The target is a xylose isomerase-like TIM barrel domain-containing protein from a Planctomycetaceae bacterium.

Target sequence: MRIMVVMPTAATLPLIERKVAEYDIAVAVHNHGPGDKHFPTPGSAYDKIKNLDPRVGLCVDVGHTVRYGDDPYAAIEACADRVYDFHLKDVTSATAKGTTTILGRGVIDMPRLFRTLRKINYPGVLAFEYESEANDPLASVAESAGYARGILAGLDA

Starting nanobody, numbered sequentially rather than by an antibody scheme: QVQLVESGGGLVQAGDSLRLACAASGITSRINAMGWFRQAPGKEREYIARINWVIGNTYYADSVKGRYTISRDNAKNTAYLQMNSLKPEDTANYYCAARLKSYTRDDPEDYDYWGQGTQVTVSS

Computed backbone of the complex, before any changes:
Amino acid sequence: MRIMVVMPTAATLPLIERKVAEYDIAVAVHNHGPGDKHFPTPGSAYDKIKNLDPRVGLCVDVGHTVRYGDDPYAAIEACADRVYDFHLKDVTSATAKGTTTILGRGVIDMPRLFRTLRKINYPGVLAFEYESEANDPLASVAESAGYARGILAGLDA
Amino acid sequence: QVQLVESGGGLVQAGDSLRLACAASGITSRINAMGWFRQAPGKEREYIARINWVIGNTYYADSVKGRYTISRDNAKNTAYLQMNSLKPEDTANYYCAARLKSYTRDDPEDYDYWGQGTQVTVSS
């Protein structure tokens, strides 16, 4: 089944629900963190969608969750049966002023995050969300991928 | 509005394998998850495994981890339970169940539709 990441408002959720039924698709509601008055955290979206069509799920953005001051590990576990997509990034601080950084260089406990994903048996593709200004973003993505593979190899041992 | 029909139970010897199937019909697009439960004589119904019907992630009770595998074929609207290395204590009536709502736990009361059950007997 194809999964589309969306950024709706609470008022547009009924339309989204009709669209998943009409097209037989899954959608994943993306949380945006501080300043998003609709869905700043995964839990805020989960509370609105948990009784809707099961094809309406979540795309959990850990960086935005941490920047909001929320506990991403507890949030993932609480919403586990609707976590359909996952945007993996690290952030420089657990505040609204935090910015995206290379995995392992920020404040997120990445080994704990990956153990949490294993606990819920997340089967989806982990998408790295990284934005750098003028330099070599491929090197930054490569470092993050190497870091993530190292953690996963350690969990398998 | 969802009907579940189990099959594949029977009498086997310890160490054998069995594969149970649960065919779903009706309004199956609204299923959040399919689960397997079992009930031995004189015991409460026990959660075994669950598969999310949208993305296919799986969960297992500790009692069966490493021996049982839940899977699905969405084209056939069918869930499967592969049971390996069966033991006499696995003897039970096995039930397929479907739930429409999102939960993070696997209590029988959270499942909306149930199959009739299929008996698995493991002799020593």

All structures and binding effects described here are predicted by computation, not measured.

The first variant is R30->S + N57->G + R105->G. Binder R30, in CDR1, forms a salt bridge with target D53 but lies near the like-charged target R55. In CDR2, N57 hydrogen bonds to the backbone of target I120 and contacts N121 and P123, while R105, in CDR3, has no steady partner. The predicted binding is probably about as tight as before. S30 and G57 only graze the target, but binder N32 and Y103 gain contacts with target P54 and D81, which may offset the losses. The parent sequence is kept.

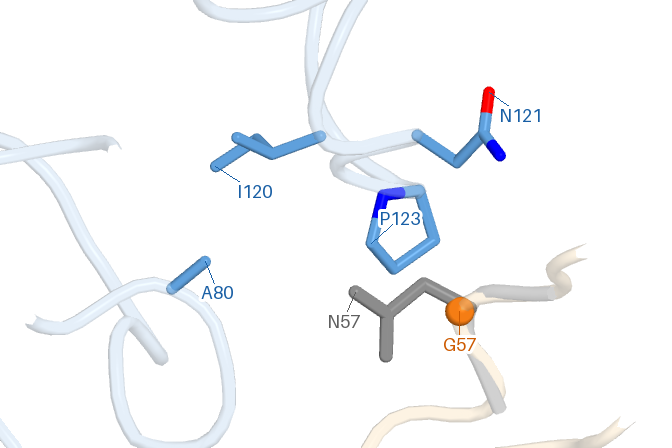
N57->G near target I120, N121 and P123, with the old side chain in gray, the new one in orange and target residues in blue. Dashes in these pictures mark polar contacts in a single prediction; a bond that most other predictions lack is treated as absent in the text.

R30->Y + I31->V + Y103->L also replaces the salt-bridging arginine. Binder I31 only brushes target P54, and Y103 bonds to target D81 through its backbone. Should these substitutions be adopted, the target is expected to be held more tightly. Y30 lies against target M1, P54 and R55, binder N32 gains contact with P54, and V31 and L103 keep their predecessors' roles. An aromatic ring may suit this mixed surface better than a positive charge, though its contribution is not isolated. This becomes the parent sequence.

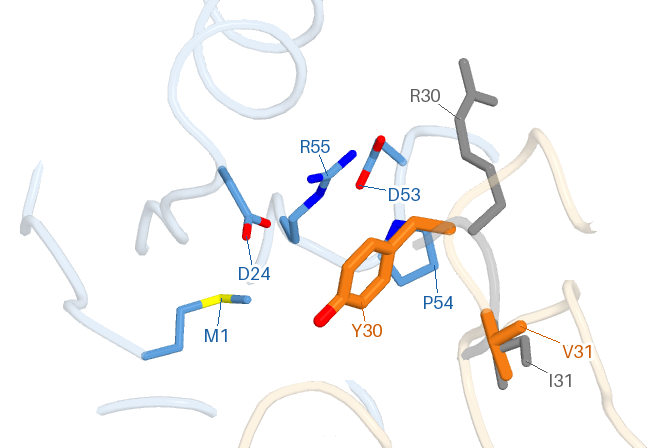
R30->Y + I31->V near target M1, D53, P54 and R55.

S102->R replaces a CDR3 serine that hydrogen bonds to target D81 and R82. The substitution weakens predicted binding. R102 rests against target Y46 and K50 and makes neither bond. It is plausibly too long for the serine's site, and it brings positive charge toward target K50 and R82. The serine stays.

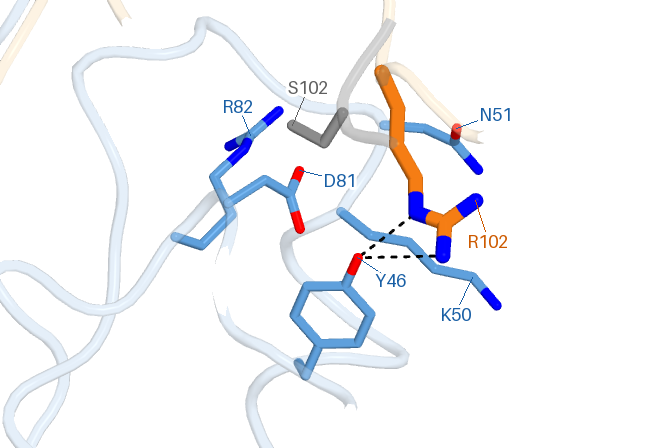
S102->R near target Y46, K50, D81 and R82.

S102->L puts a hydrophobic side chain in place of the same hydrogen-bonding serine. It would seem that this leaves predicted affinity far lower, and the complex can no longer be modelled reliably. Leucine is uncharged, so a missing hydroxyl and added bulk are the likelier explanation for both losses at this position. The variant is dropped.

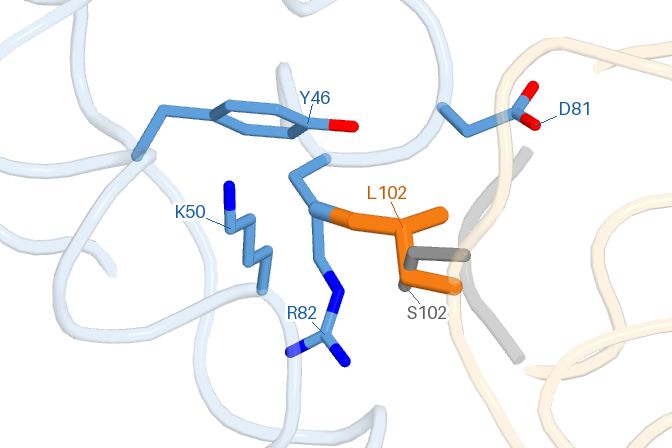
S102->L near target Y46, K50, D81 and R82.

Y59->W + S102->F + T104->R alters that serine with two other binder residues. Y59, in CDR2, contacts target I120 and bonds to its backbone, while T104 skims target E77, A78, A80 and D81. The combination likely makes a looser binder than the parent sequence in the prediction. R104 gains a bond to the E77 backbone, but W59 and F102 make contact without hydrogen bonding, and binder L103 loses its bond to D81. These lost bonds may explain the decline, and none of the substitutions is kept.

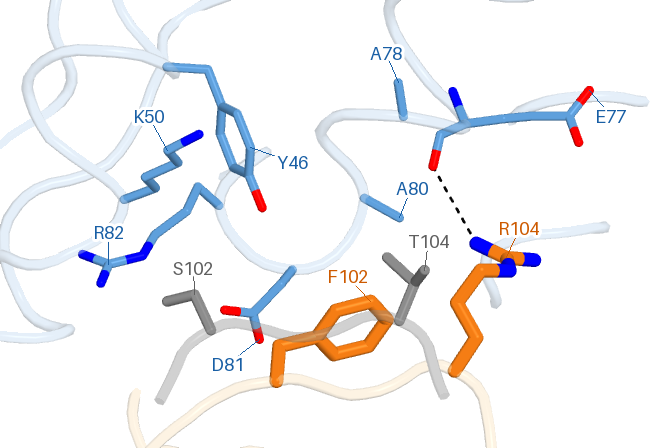
S102->F + T104->R near target E77, A80, D81 and R82.

L103->G removes the side chain of a binder residue whose backbone bonds to target D81. This probably tightens binding, as computed. The backbone bond persists. Binder S102 trades packing against target R82 for contact with K50 and a bond to its backbone, and T104 settles against target A80. Glycine's small size and flexibility may let CDR3 fit more closely. G103 joins the parent sequence.

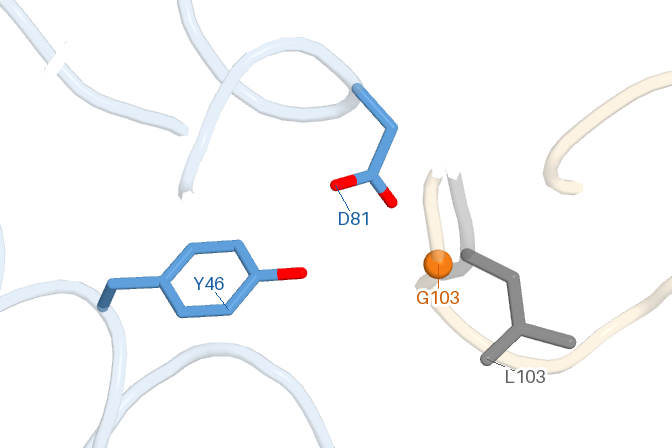
L103->G near target Y46 and D81.

Y30->F + V31->S + N57->D changes binder residues at both ends of the interface. Y30 covers target M1, P54 and R55, V31 grazes P54, and N57 bonds to the I120 backbone beside N121 and P123. With these substitutions, the target is expected to be held far more weakly. No dependable bound structure emerges, so the cause is uncertain. Aspartate cannot donate a side-chain hydrogen bond to a backbone carbonyl as asparagine can, but the CDR1 changes may also contribute. The parent sequence stands.

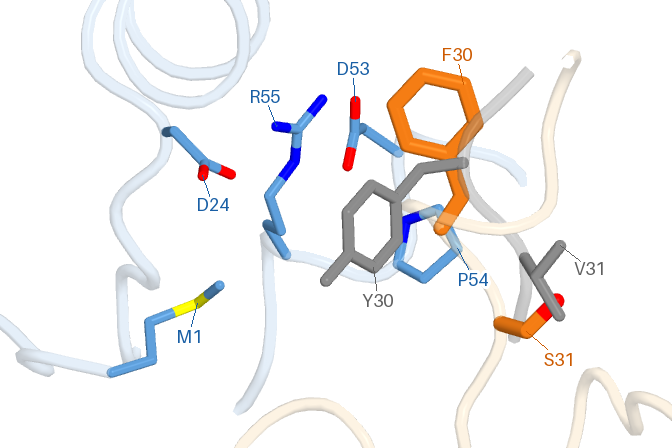
Y30->F + V31->S near target M1, D53, P54 and R55.

K101->R exchanges a CDR3 lysine that makes no lasting contact with the target. The substitution leaves predicted binding essentially unchanged. R101 keeps the charge and also finds no partner, consistent with a position outside the interface. The lysine is retained.

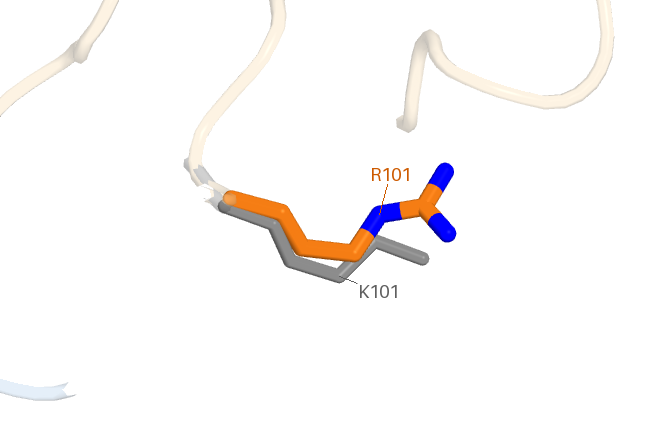
K101->R, with no target residue close enough to be drawn.

N32->I + N52->F + Y59->V replaces three binder side chains with purely hydrophobic ones. N32, in CDR1, touches target P54, while N52 and Y59, in CDR2, bond to the backbones of target D81 and I120. Predicted affinity appears far lower. I32 and F52 still meet P54 and D81, but both hydrogen bonds vanish, V59 scarcely reaches target N121, and binder T104 leaves A80. Hydrophobic contact seems a poor replacement for these polar interactions, although no single substitution can be blamed. The variant is set aside.

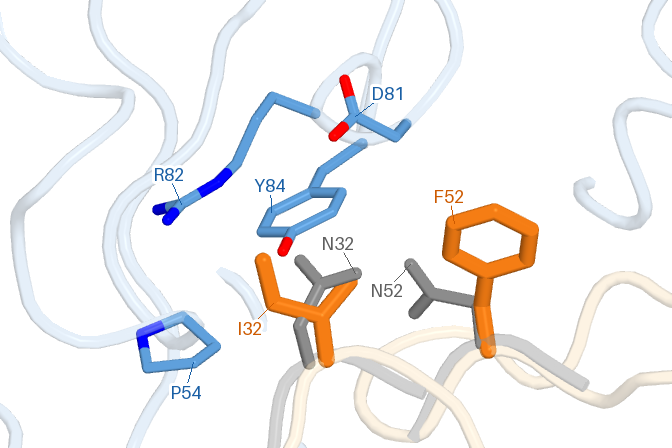
N32->I + N52->F near target P54, D81, R82 and Y84.

Y30->D puts a short acidic side chain in place of the binder ring lying on target M1, P54 and R55. The result is likely a far looser binder in the model. D30 loses all three contacts and sits near target D53, and binder T104 again leaves A80. Lost packing and charge repulsion probably combine, so the tyrosine stays.

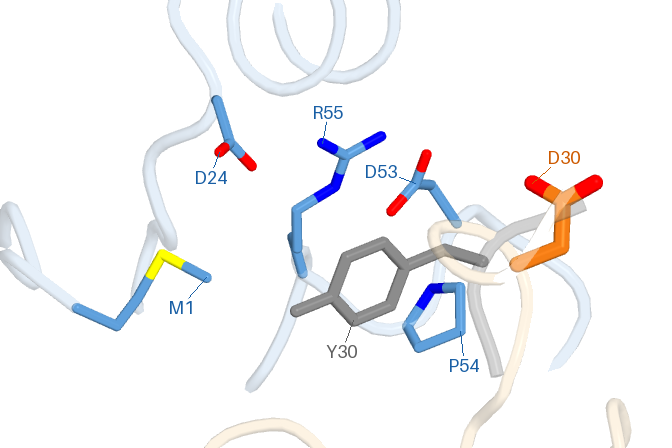
Y30->D near target M1, D53, P54 and R55.

N32->D adds a negative charge, with little change of shape, to the binder residue touching target P54. Modelled binding is probably less tight. D32 keeps that contact, but binder S102 shifts from target K50 toward D81, and T104 loses A80. Repulsion from the nearby D81 may unsettle CDR3. The substitution is not kept.

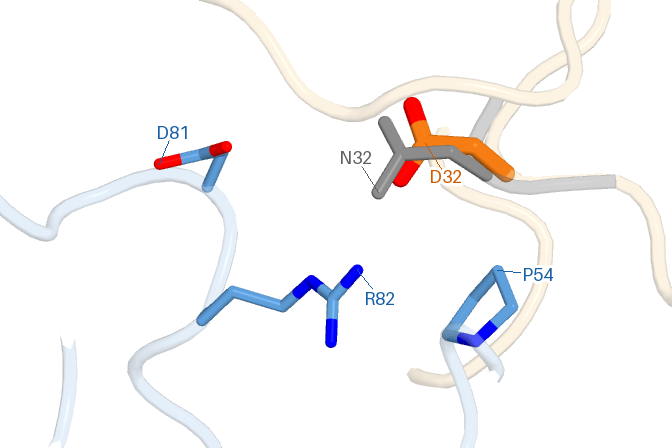
N32->D near target P54, D81 and R82.

V31->I + N52->Q + I55->L makes three conservative changes. Binder V31 grazes target P54, N52 bonds to the D81 backbone, and I55, in CDR2, lies against target Y84 and P123. Should they be adopted, the target is predicted to be held more tightly. L55 reaches Y122 as well, and binder T104 gains contact with D81. I31 remains marginal, Q52 touches D81 without the hydrogen bond, and binder V54 loses target P54. Leucine may fill the aromatic and proline patch better, but the gain belongs to the set, which forms the new parent sequence.

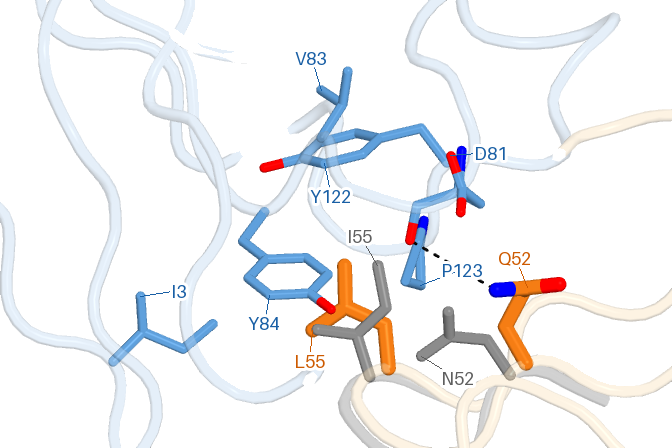
I55->L + N52->Q near target D81, Y84, Y122 and P123.

L55->V + Y59->G + L100->Y shortens two CDR2 side chains and enlarges one in CDR3. L55 spans target Y84, Y122 and P123, Y59 holds I120, and L100 hardly meets P54. The combination greatly weakens computed binding. V55 retains only Y84, G59 and Y100 make little contact, and binder N57 loses its bond to I120. Binder Y30 slides from P54 and R55 toward D53, while Q52 gains a bond to Y84. A loosened CDR2 plausibly lets the whole binder shift. The parent sequence is retained.

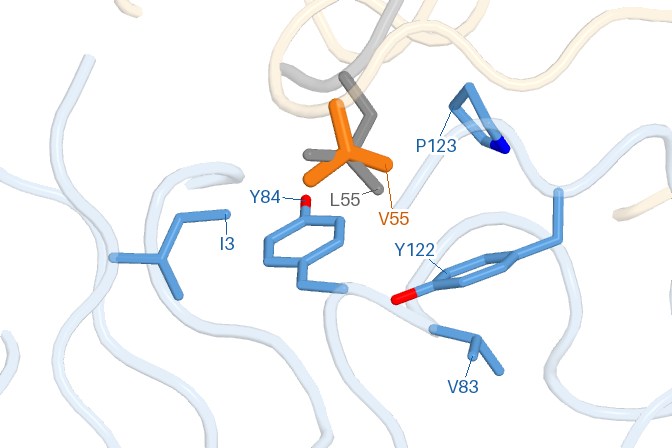
L55->V near target Y84, Y122 and P123.

Y30->V + L55->E + T104->F changes one residue in each CDR. Y30 rests on target M1, P54 and R55, L55 on Y84, Y122 and P123, and T104 on A80 and D81. It would seem that predicted affinity falls sharply, and the binder finds no convincing placement. The lost ring, a charge on a hydrophobic patch and added bulk beside D81 could each contribute. The variant is discarded.

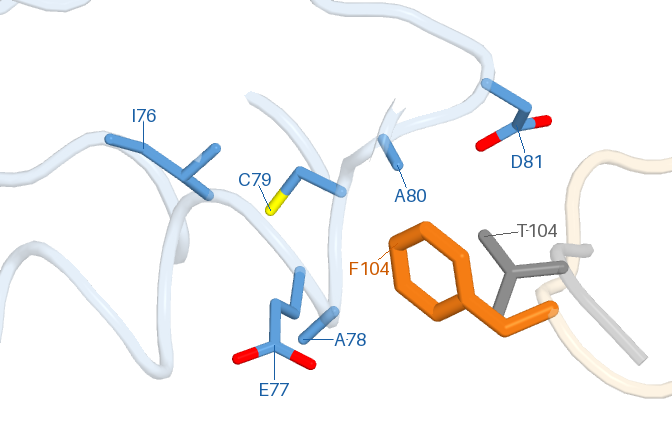
T104->F near target E77, A78, A80 and D81, with the variant laid onto the earlier design's pose.

N32->F replaces a binder asparagine that, in the current parent sequence, both touches target P54 and hydrogen bonds to D81. This likely makes a far looser binder, as modelled. F32 contacts both residues but cannot form the bond. Binder V54 regains P54, while Q52 loses D81, L55 loses Y122 and N57 loses its bond to I120. The ring may displace CDR2, and the asparagine stays.

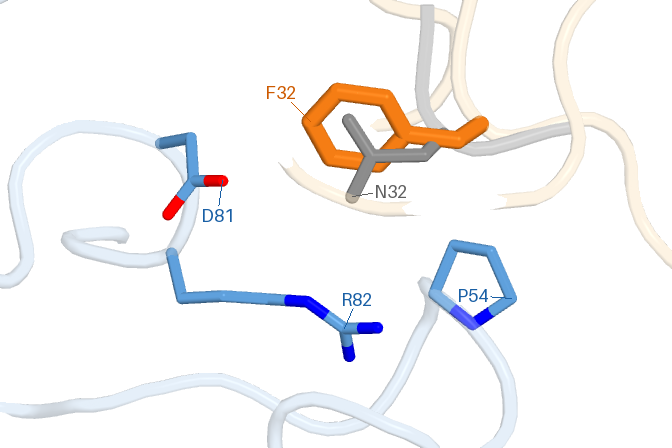
N32->F near target P54, D81 and R82.

The best design carries R30->Y + N52->Q + I55->L + Y103->G, with position 31 back at its original isoleucine. It is predicted to bind far better than the starting nanobody, through a confidently modelled interface.

Final sequence: QVQLVESGGGLVQAGDSLRLACAASGITSYINAMGWFRQAPGKEREYIARIQWVLGNTYYADSVKGRYTISRDNAKNTAYLQMNSLKPEDTANYYCAARLKSGTRDDPEDYDYWGQGTQVTVSS

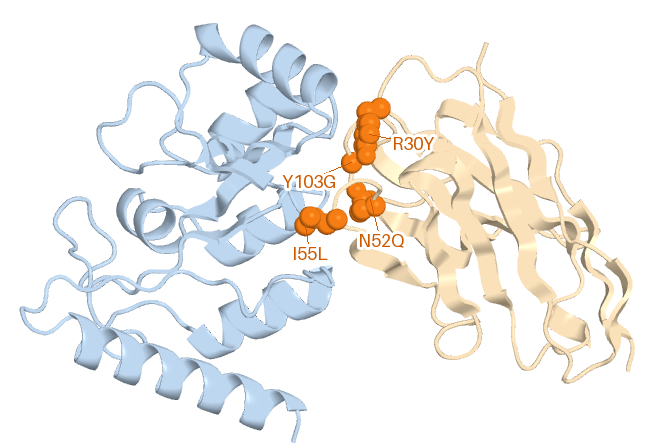
The whole final complex, with the target in pale blue, the binder in pale orange and side chains that differ from the start as orange spheres.

The predictions favor small or polar binder residues around target D81: asparagine at 32, serine at 102, which also bonds to target K50 and R82, and glycine at 103, which bonds through its backbone. Q52 and T104 complete this cluster. On either side, they favor packing, with tyrosine at 30 over target M1, P54 and R55, valine at 54 against R55 and Y84, and leucine at 55 across Y84, Y122 and P123. Binder N57, the T58 backbone and Y59 add hydrogen bonds to target I120 and N121, although a variant with glycine at 57 is tolerated.

Single substitutions argue against aspartate at 30 or 32, phenylalanine at 32, and larger side chains at 102. Less certainly, because the evidence comes from combinations, the predictions also disfavor shortening residues 55 and 59 or placing an acidic side chain at 55 or 57.